Tuning a nanobody against the RsbRD N-terminal domain

The starting design is a 118-residue nanobody that sits against a mostly helical face of a bacterial RsbT co-antagonist protein, the RsbRD N-terminal domain-containing protein. Structures and outcomes here are all computed, and no experiment backs them.

Target: MAAKKSASAAIPPKERERFEECVAGIRSFLELWTQFYWAFRHAFLGEPVTSQSEYQFLQMKSEVARRHQFLFEQLGDLYINGGLLTDLLRMIVNLEKVSKTQKDNYHKIEKFWHMVFLNLQDTLISIQFRLDQEDKQ

Starting nanobody: QVQLVEYGGGSVQAGGYLRLSCVASGSSFSLLVLGWYRQAPGKERELVASITQSSKAFYADSVKGRFTISRDNAKNTVYLQMNSLKPEDTAVYYCAAWNVFNPGEKYWGQGTQVTVSS

In silico complex, binder last:
């Protein structure tokens, strides 16, 4: 234990398990992120916003925030540009406001959404690269 | 579906440089993660560098600061600029490509030999 820890770039077994959990978490988070997109896009395109759809959307925002915090806590610097996700959540207050958003502002929201999507993929690859370095032996 | 061909290998003196290129055939290059692996005699193949669809690059510690990976999606080409070469960099270098969601299903080139003499 001691000699490996002092000299090695290798990932300890418990840290490896944590990173593998984060890989699985990011895969499912990307699915949620896509659902999040369609929820606010449907509102922008004129789908009626109801109390039920607002409730479901706020639950989705809460789940997104929870998964963001988990990644921040588990990955630190390996979590690429995670602050952008927080900025996007502030831009999307609720479905009613999205439904009344000007076209240019909505396209900005879509741009930020796509940037976060790419950052999550980059984070996934960052972890996979780190795990692959341990497996090279 | 994707074929990869490496170019640019050769022999150089320690401290020298080489630039590898890998040209892909196929319509989905811009959607792939790209990487360079190497395999020295008697050793297992190891990941040296990778680059994402958004051009974010990652490097093994042994090459960080000396090697640079880049991609040109218009030419379906990934590059590895290798500077300050050491005898320990001697290996067959392989280009690889994969979908971010299926990293176990890689496309591989045939490899190009890099030899760094003292």
């Amino acid at each position: 234990m001691a000699a490996k820890k002092s000299a090695s770039a290798a990932i300890p077994p418990k840290e490896r398990e944590r990173f593998e959990e984060c890989v699985a978490g990011i895969r499912s988070f990307l699915e949620l992120w896509t659902q999040f997109y369609w929820a606010f896009r449907h509102a922008f395109l004129g789908e009626p916003v109801t109390s039920q759809s607002e409730y479901q959307f706020l639950q989705m925002k809460s789940e997104v925030a929870r998964r963001h915090q988990f990644l921040f806590e588990q990955l630190g610097d390996l979590y690429i540009n995670g602050g952008l996700l927080t900025d996007l959540l502030r831009m999307i207050v609720n479905l009613e406001k999205v439904s009344k958003t000007q076209k240019d502002n909505y396209h900005k929201i879509e741009k930020f959404w796509h940037m976060v999507f790419l950052n999550l993929q980059d984070t996934l690859i960052s972890i996979q690269f780190r795990l692959d370095q341990e497996d090279k032996q | 579906q994707v074929q990869l061909v490496e170019y640019g290998g050769g022999s150089v003196q320690a401290g020298g440089y080489l630039r590898l290129s890998c040209v892909a055939s196929g319509s989905s290059f811009s959607l792939l993660v790209l990487g360079w692996y190497r395999q020295a005699p008697g050793k297992e193949r190891e990941l040296v560098a990778s680059i994402t669809q958004s051009s974010k690059a990652f490097y093994a510690d042994s090459v960080k600061g000396r090697f640079t990976i880049s991609r040109d999606n218009a030419k379906n080409t990934v590059y590895l600029q290798m500077n300050s070469l050491k005898p320990e960099d001697t290996a067959v270098y392989y280009c690889a490509a994969w979908n971010v969601f299926n990293p176990g299903e890689k496309y591989w080139g045939q490899g190009t030999q890099v030899t760094v003499s003292s």

Numbering is sequential along each chain, with no antibody scheme. The binder's CDR2 lies along the target helix bearing Asp122, Ile125 and Phe129. CDR1 adds Val33 against Ile125, CDR3 reaches the target's Leu30, Gln121 and Leu124, and framework residues Glu46 and Leu47 meet the target between Phe129 and Lys136. Each round changes the binder and is compared with the incumbent, the best design so far.

Round 1 is Phe101→Ala, removing a CDR3 ring that rests on the target's Leu30. The variant is predicted to associate less readily and is dropped. Alanine only grazes the target's Arg27, and is probably too short to reach Leu30.

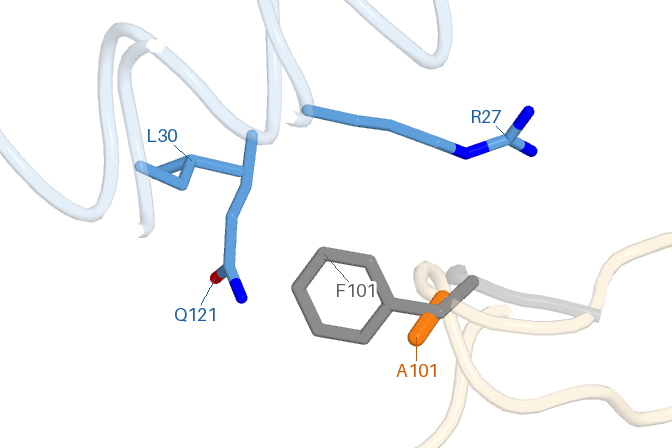
Phe101→Ala near the target's Arg27, Leu30 and Gln121, with the old side chain gray, the new one orange and target residues blue. Each close-up shows one of several predicted models, with close polar atoms joined by dashes; only those that persist from model to model count as bonds in the text.

Round 2, Ser54→Ala, replaces a CDR2 serine that hydrogen-bonds to the target's Asp122. This is a much weaker predicted binder, with no reliable pose. Only a hydroxyl has gone, which suggests that the bond to the carboxylate helps anchor the loop.

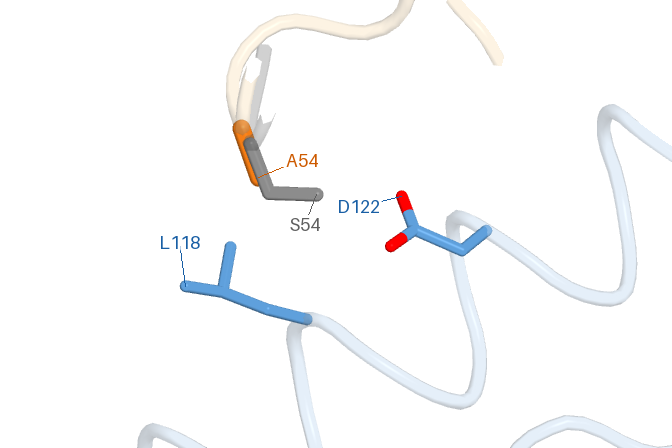
Ser54→Ala beside the target's Leu118 and Asp122.

Round 3 tries Phe58→Tyr, where the CDR2 ring lies on the target's Ile125, Ser126 and Phe129. The computation has binding weakening sharply, and no placement is convincing. This largely nonpolar spot may have neither room nor a partner for a hydroxyl.

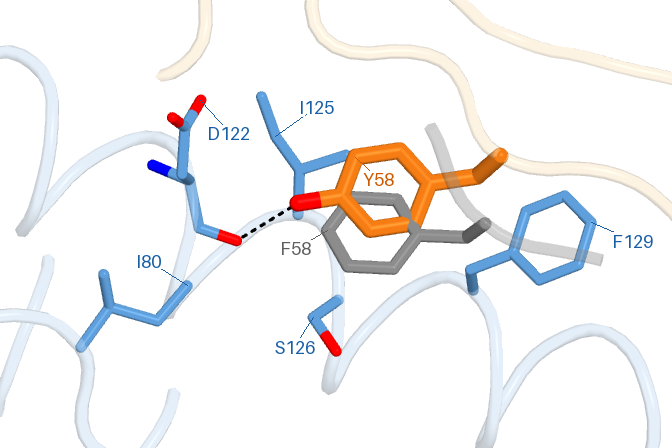
Phe58→Tyr among the target's Ile80, Asp122, Ile125, Ser126 and Phe129.

Round 4 pairs Tyr59→Phe with Val100→Pro. The tyrosine skims the target's Phe129, while the valine, in CDR3, contacts Gln121, Leu124 and Ile125. The pair is predicted to be tighter and becomes the incumbent. Phe59 stays peripheral, and Pro100 keeps Ile125 while gaining a backbone hydrogen bond to the target's Gln128. Proline may hold the loop in a useful shape, though neither substitution is tested alone.

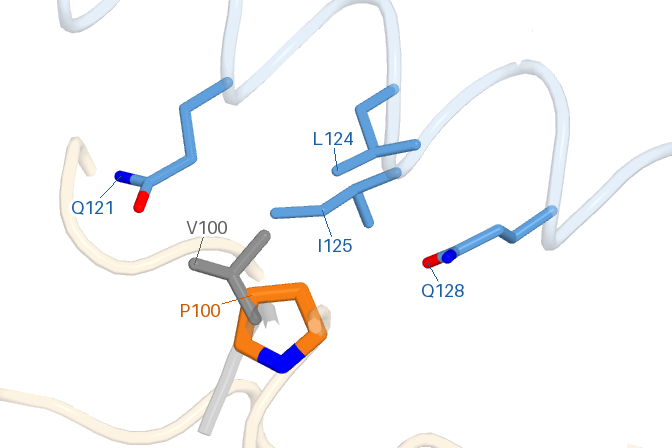
Val100→Pro with the target's Gln121, Leu124, Ile125 and Gln128.

Round 5 is Ser50→Leu, at a CDR2 position touching the target's Phe129. The variant is expected to associate more readily and is carried forward. Leucine covers both Ile125 and Phe129, while the binder's Phe58 gives up Ile125. A larger aliphatic side chain plausibly fills this hydrophobic patch better.

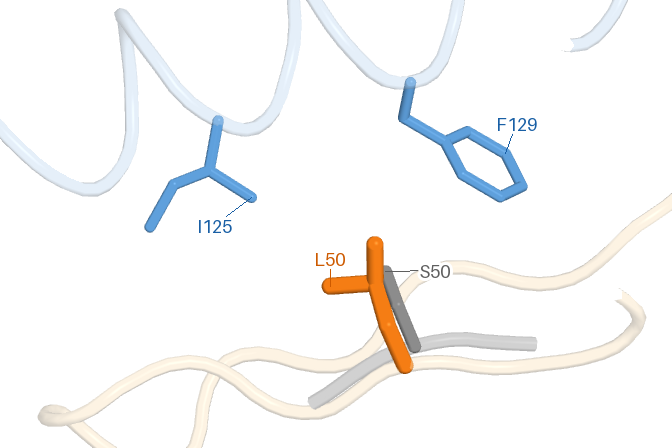
Ser50→Leu against the target's Ile125 and Phe129.

Round 6, Thr52→Gln, changes a CDR2 residue that hydrogen-bonds to the target's Asp122 and nestles against it and Ile125. The result is a far weaker modelled binder that cannot be placed with confidence. Glutamine can donate hydrogen bonds too, but is probably too long for this position.

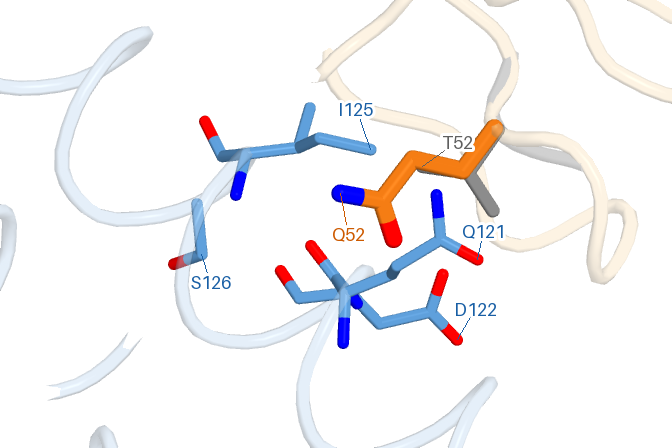
Thr52→Gln, laid onto the earlier design's pose, with the target's Gln121, Asp122, Ile125 and Ser126.

Round 7 combines Leu50→Ser with Gln53→Met. The leucine covers the target's Ile125 and Phe129, and the glutamine brushes Gln121 and Ile125. Predicted binding weakens, so Leu50 and Gln53 stay. Met53 meets its two neighbours more fully and the binder's Phe58 regains Ile125, but position 50 loses Ile125 and Lys56 leaves the target's Asp122. Given round 5, losing leucine is the likelier cost.

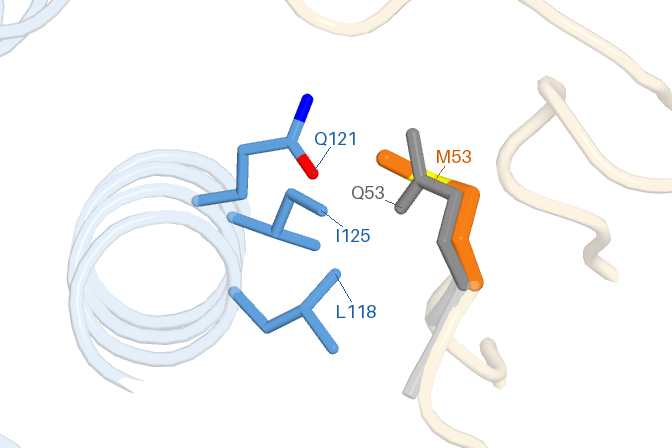
Gln53→Met near the target's Leu118, Gln121 and Ile125.

Round 8 is Phe101→Arg. In the incumbent, this residue contacts the target's Arg27, Leu30, Gln121 and Leu124, with a backbone hydrogen bond to Arg27. The two designs are about indistinguishable in the prediction, and the incumbent stays. Arginine retains the backbone bond and Leu30, so its long aliphatic stem may supply what alanine could not.

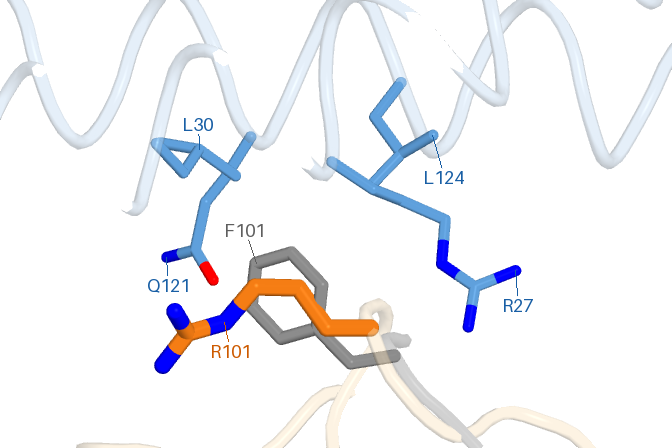
Phe101→Arg with the target's Arg27, Leu30, Gln121 and Leu124.

Round 9 makes Phe58→Asn and Pro100→Asn. The ring lies on the target's Ser126 and Phe129, and the proline touches Ile125 and bonds through its backbone to Gln128. The variant is predicted to associate far less readily, without a dependable pose. Both substitutions put polar amides on nonpolar surface, and either could be responsible.

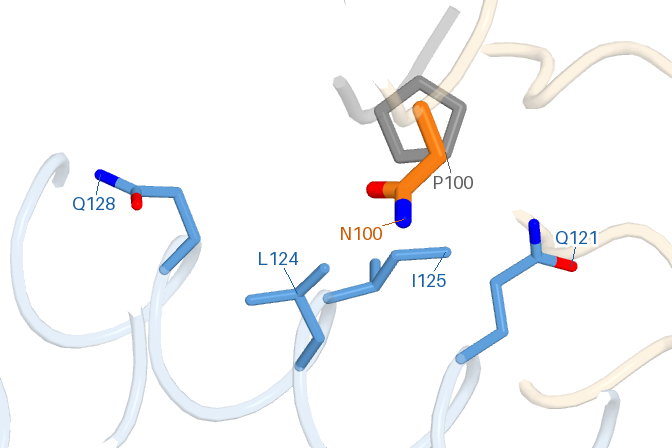
Pro100→Asn beside the target's Gln121, Leu124, Ile125 and Gln128.

Round 10 brings Leu50→Tyr and Phe58→His to the two residues sharing the target's Phe129, with leucine also on Ile125 and phenylalanine on Ser126. This is a much weaker computed binder, and its position is unresolved. Tyrosine may crowd the patch, or histidine may be too polar for it.

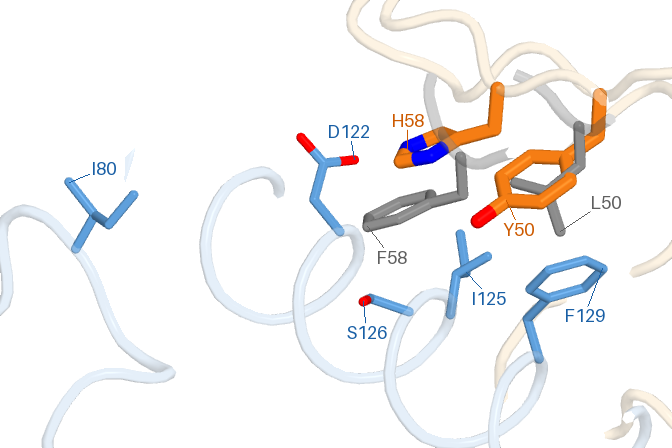
Leu50→Tyr and Phe58→His among the target's Ile80, Asp122, Ile125, Ser126 and Phe129.

Round 11 joins Ser54→Gly to Pro103→Phe. The serine now touches the target's Leu118 besides bonding to Asp122, and the CDR3 proline just brushes Arg27 and Gln128. Modelled binding falls steeply, leaving no credible pose. Losing the hydroxyl could suffice, as in round 2, but the proline change may contribute.

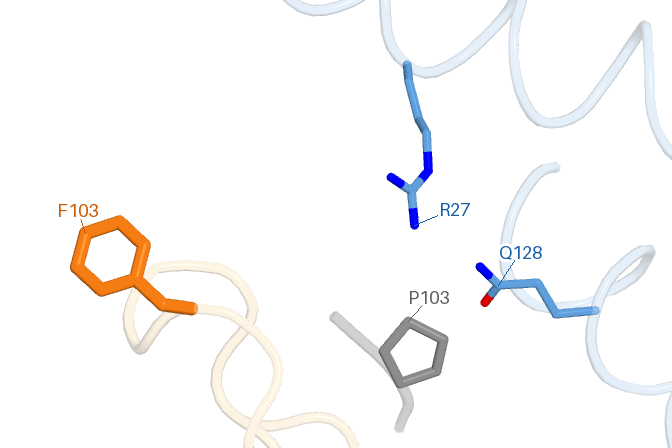
Pro103→Phe, laid onto the earlier design's pose, near the target's Arg27 and Gln128.

Round 12 tries Pro103→Gly alone, at that same glancing contact with the target's Arg27 and Gln128. The prediction is much looser binding. Glycine still grazes Arg27 and the binder's Phe101 gains the target's Phe117, but Phe101 loses Leu124, and the backbone bonds from Leu47 to the target's Gln133 and from Pro100 to Gln128 disappear. Proline seems to matter by shaping the loop.

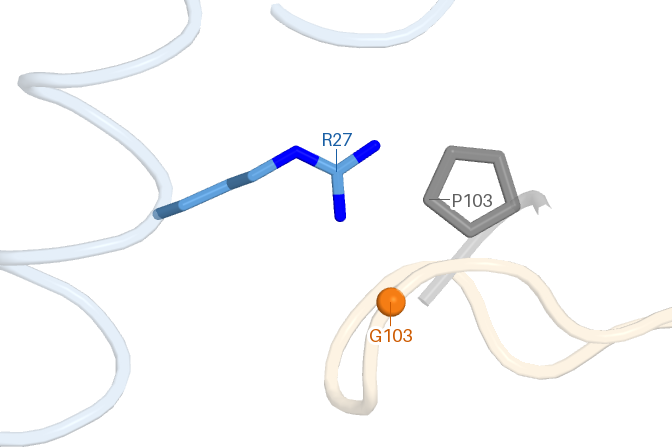
Pro103→Gly near the target's Arg27, with the old binder laid onto the new pose.

Round 13 is Ser54→Arg with Asn102→Ala. The serine engages the target's Leu118 and Asp122, while the asparagine has no lasting contact. The variant is expected to associate less readily and is set aside. Arg54 keeps Leu118, hydrogen-bonds to the target's Asn119 and forms a salt bridge with Asp122, yet the binder's Thr52 and Lys56 stop packing against that aspartate. Arginine's bulk may displace them, although Ala102, still out of contact, could affect the loop.

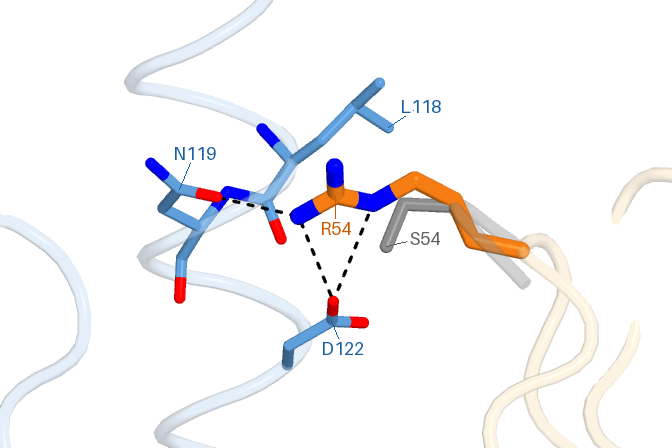
Ser54→Arg with the target's Leu118, Asn119 and Asp122.

Round 14 pairs Gln53→Phe with Lys56→Asn in CDR2. The glutamine skims the target's Gln121 and Ile125, and the lysine lies against Ile80 and Asp122. This is a far weaker predicted binder with no settled pose. The ring may not fit, or asparagine may lack the reach and positive charge that suit an acidic neighbour.

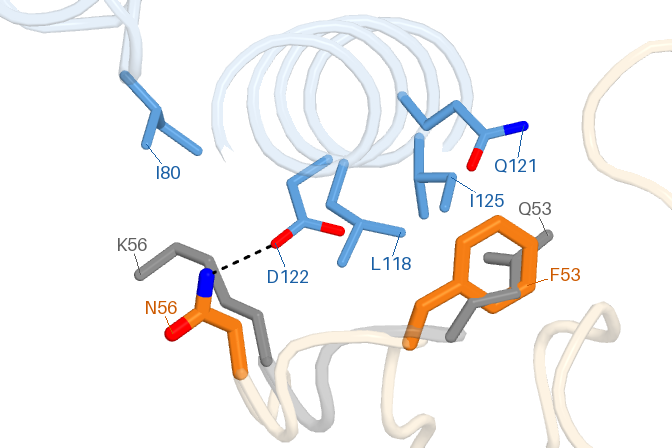
Gln53→Phe and Lys56→Asn among the target's Ile80, Leu118, Gln121, Asp122 and Ile125.

Round 15 makes Ser54→Tyr, at the contact with the target's Leu118 and Asp122, and Phe101→Ser, at the contact with Arg27, Leu30, Gln121 and Leu124. Computed binding weakens greatly, and no pose is trustworthy. Tyrosine probably misplaces the hydroxyl and serine probably falls short of Leu30, but their effects cannot be separated.

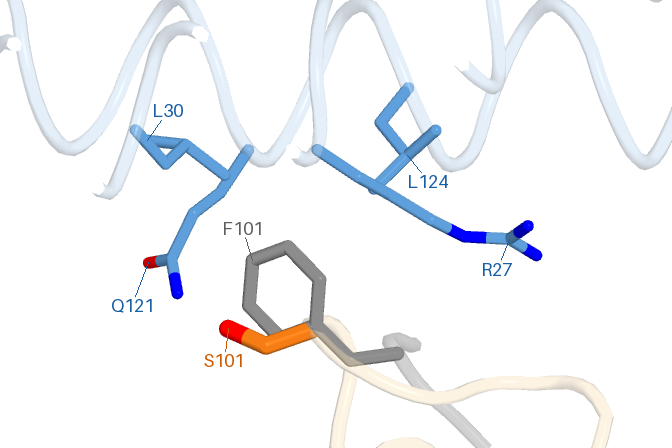
Phe101→Ser near the target's Arg27, Leu30, Gln121 and Leu124.

Round 16 combines Phe59→Tyr, restoring a hydroxyl at the fringe of the target's Phe129, with Pro100→Lys, replacing the contact with Ile125 and Gln128. It is predicted to be much looser and gives no clear placement. Since the starting design accommodates Tyr59, I would suspect the flexible, charged lysine beside Ile125.

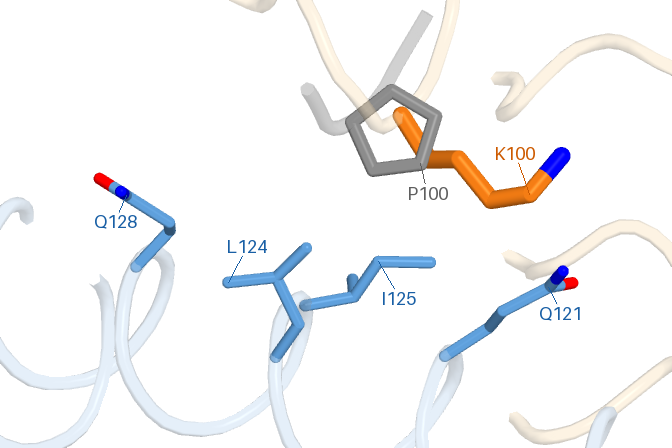
Pro100→Lys with the target's Gln121, Leu124, Ile125 and Gln128.

Round 17 is Phe58→Thr, removing the ring from the target's Ser126 and Phe129. The variant is modelled to associate far less readily and finds no convincing pose. Together with the tyrosine result, this suggests that the site needs both the size and the nonpolar character of phenylalanine.

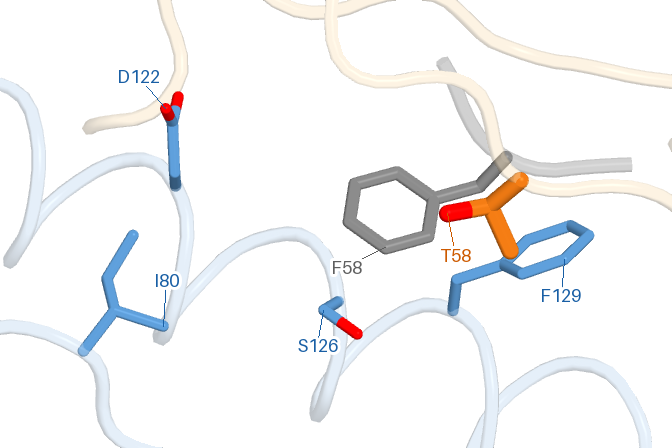
Phe58→Thr near the target's Ile80, Asp122, Ser126 and Phe129.

Round 18 pairs Gln53→Pro with Phe101→Tyr. The glutamine brushes the target's Gln121 and Ile125, and the ring spans Arg27, Leu30, Gln121 and Leu124. This is a stronger predicted binder and becomes the incumbent. Tyr101 keeps the backbone bond to Arg27 and the packing on the other three, and adds a hydrogen bond to Gln121. Pro53 remains a light contact and may stiffen CDR2, so either substitution could account for the gain.

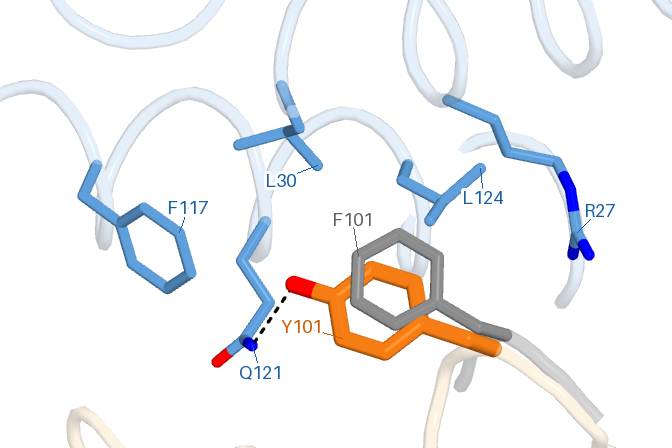
Phe101→Tyr with the target's Arg27, Leu30, Phe117, Gln121 and Leu124.

That design is the best overall, carrying Ser50→Leu, Gln53→Pro, Tyr59→Phe, Val100→Pro and Phe101→Tyr. Its interface is confidently modelled, and it is predicted to bind far better than the start.

Final nanobody: QVQLVEYGGGSVQAGGYLRLSCVASGSSFSLLVLGWYRQAPGKERELVALITPSSKAFFADSVKGRFTISRDNAKNTVYLQMNSLKPEDTAVYYCAAWNPYNPGEKYWGQGTQVTVSS

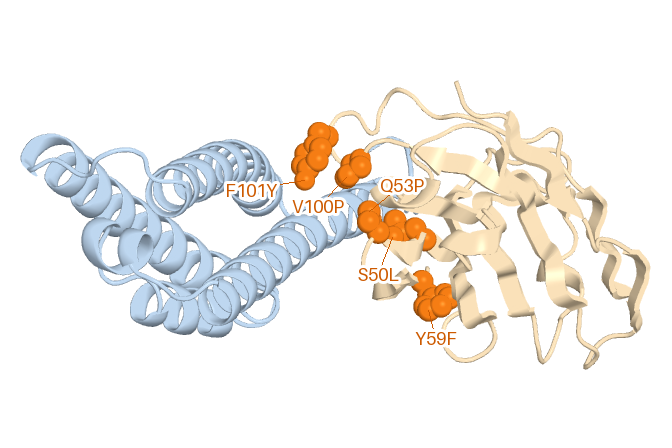
The whole final complex, with the target pale blue, the binder pale orange and the side chains that differ from the start as orange spheres.

The predictions favor nonpolar cover over the target's Ile125 and Phe129, with leucine at binder position 50 and phenylalanine at 58, alongside Val33 and Leu47. Around the target's Asp122, they favor the compact hydrogen-bond donors Thr52 and Ser54, with Lys56 nearby. Position 101 appears to need enough length to reach the target's Leu30, and the best design uses a tyrosine that also bonds to Gln121. Pro103 is worth keeping despite its slight contact, while the support for Pro53, Phe59 and Pro100 comes only from paired substitutions.

The models argue against polar replacements at binder position 58, even tyrosine, and against lengthening Thr52, removing the Ser54 hydroxyl, shrinking residue 101 or putting glycine at 103. They also favor keeping the CDR2 cluster around the target's Asp122 intact, along with the backbone hydrogen bonds to its Arg27, Gln128 and Gln133.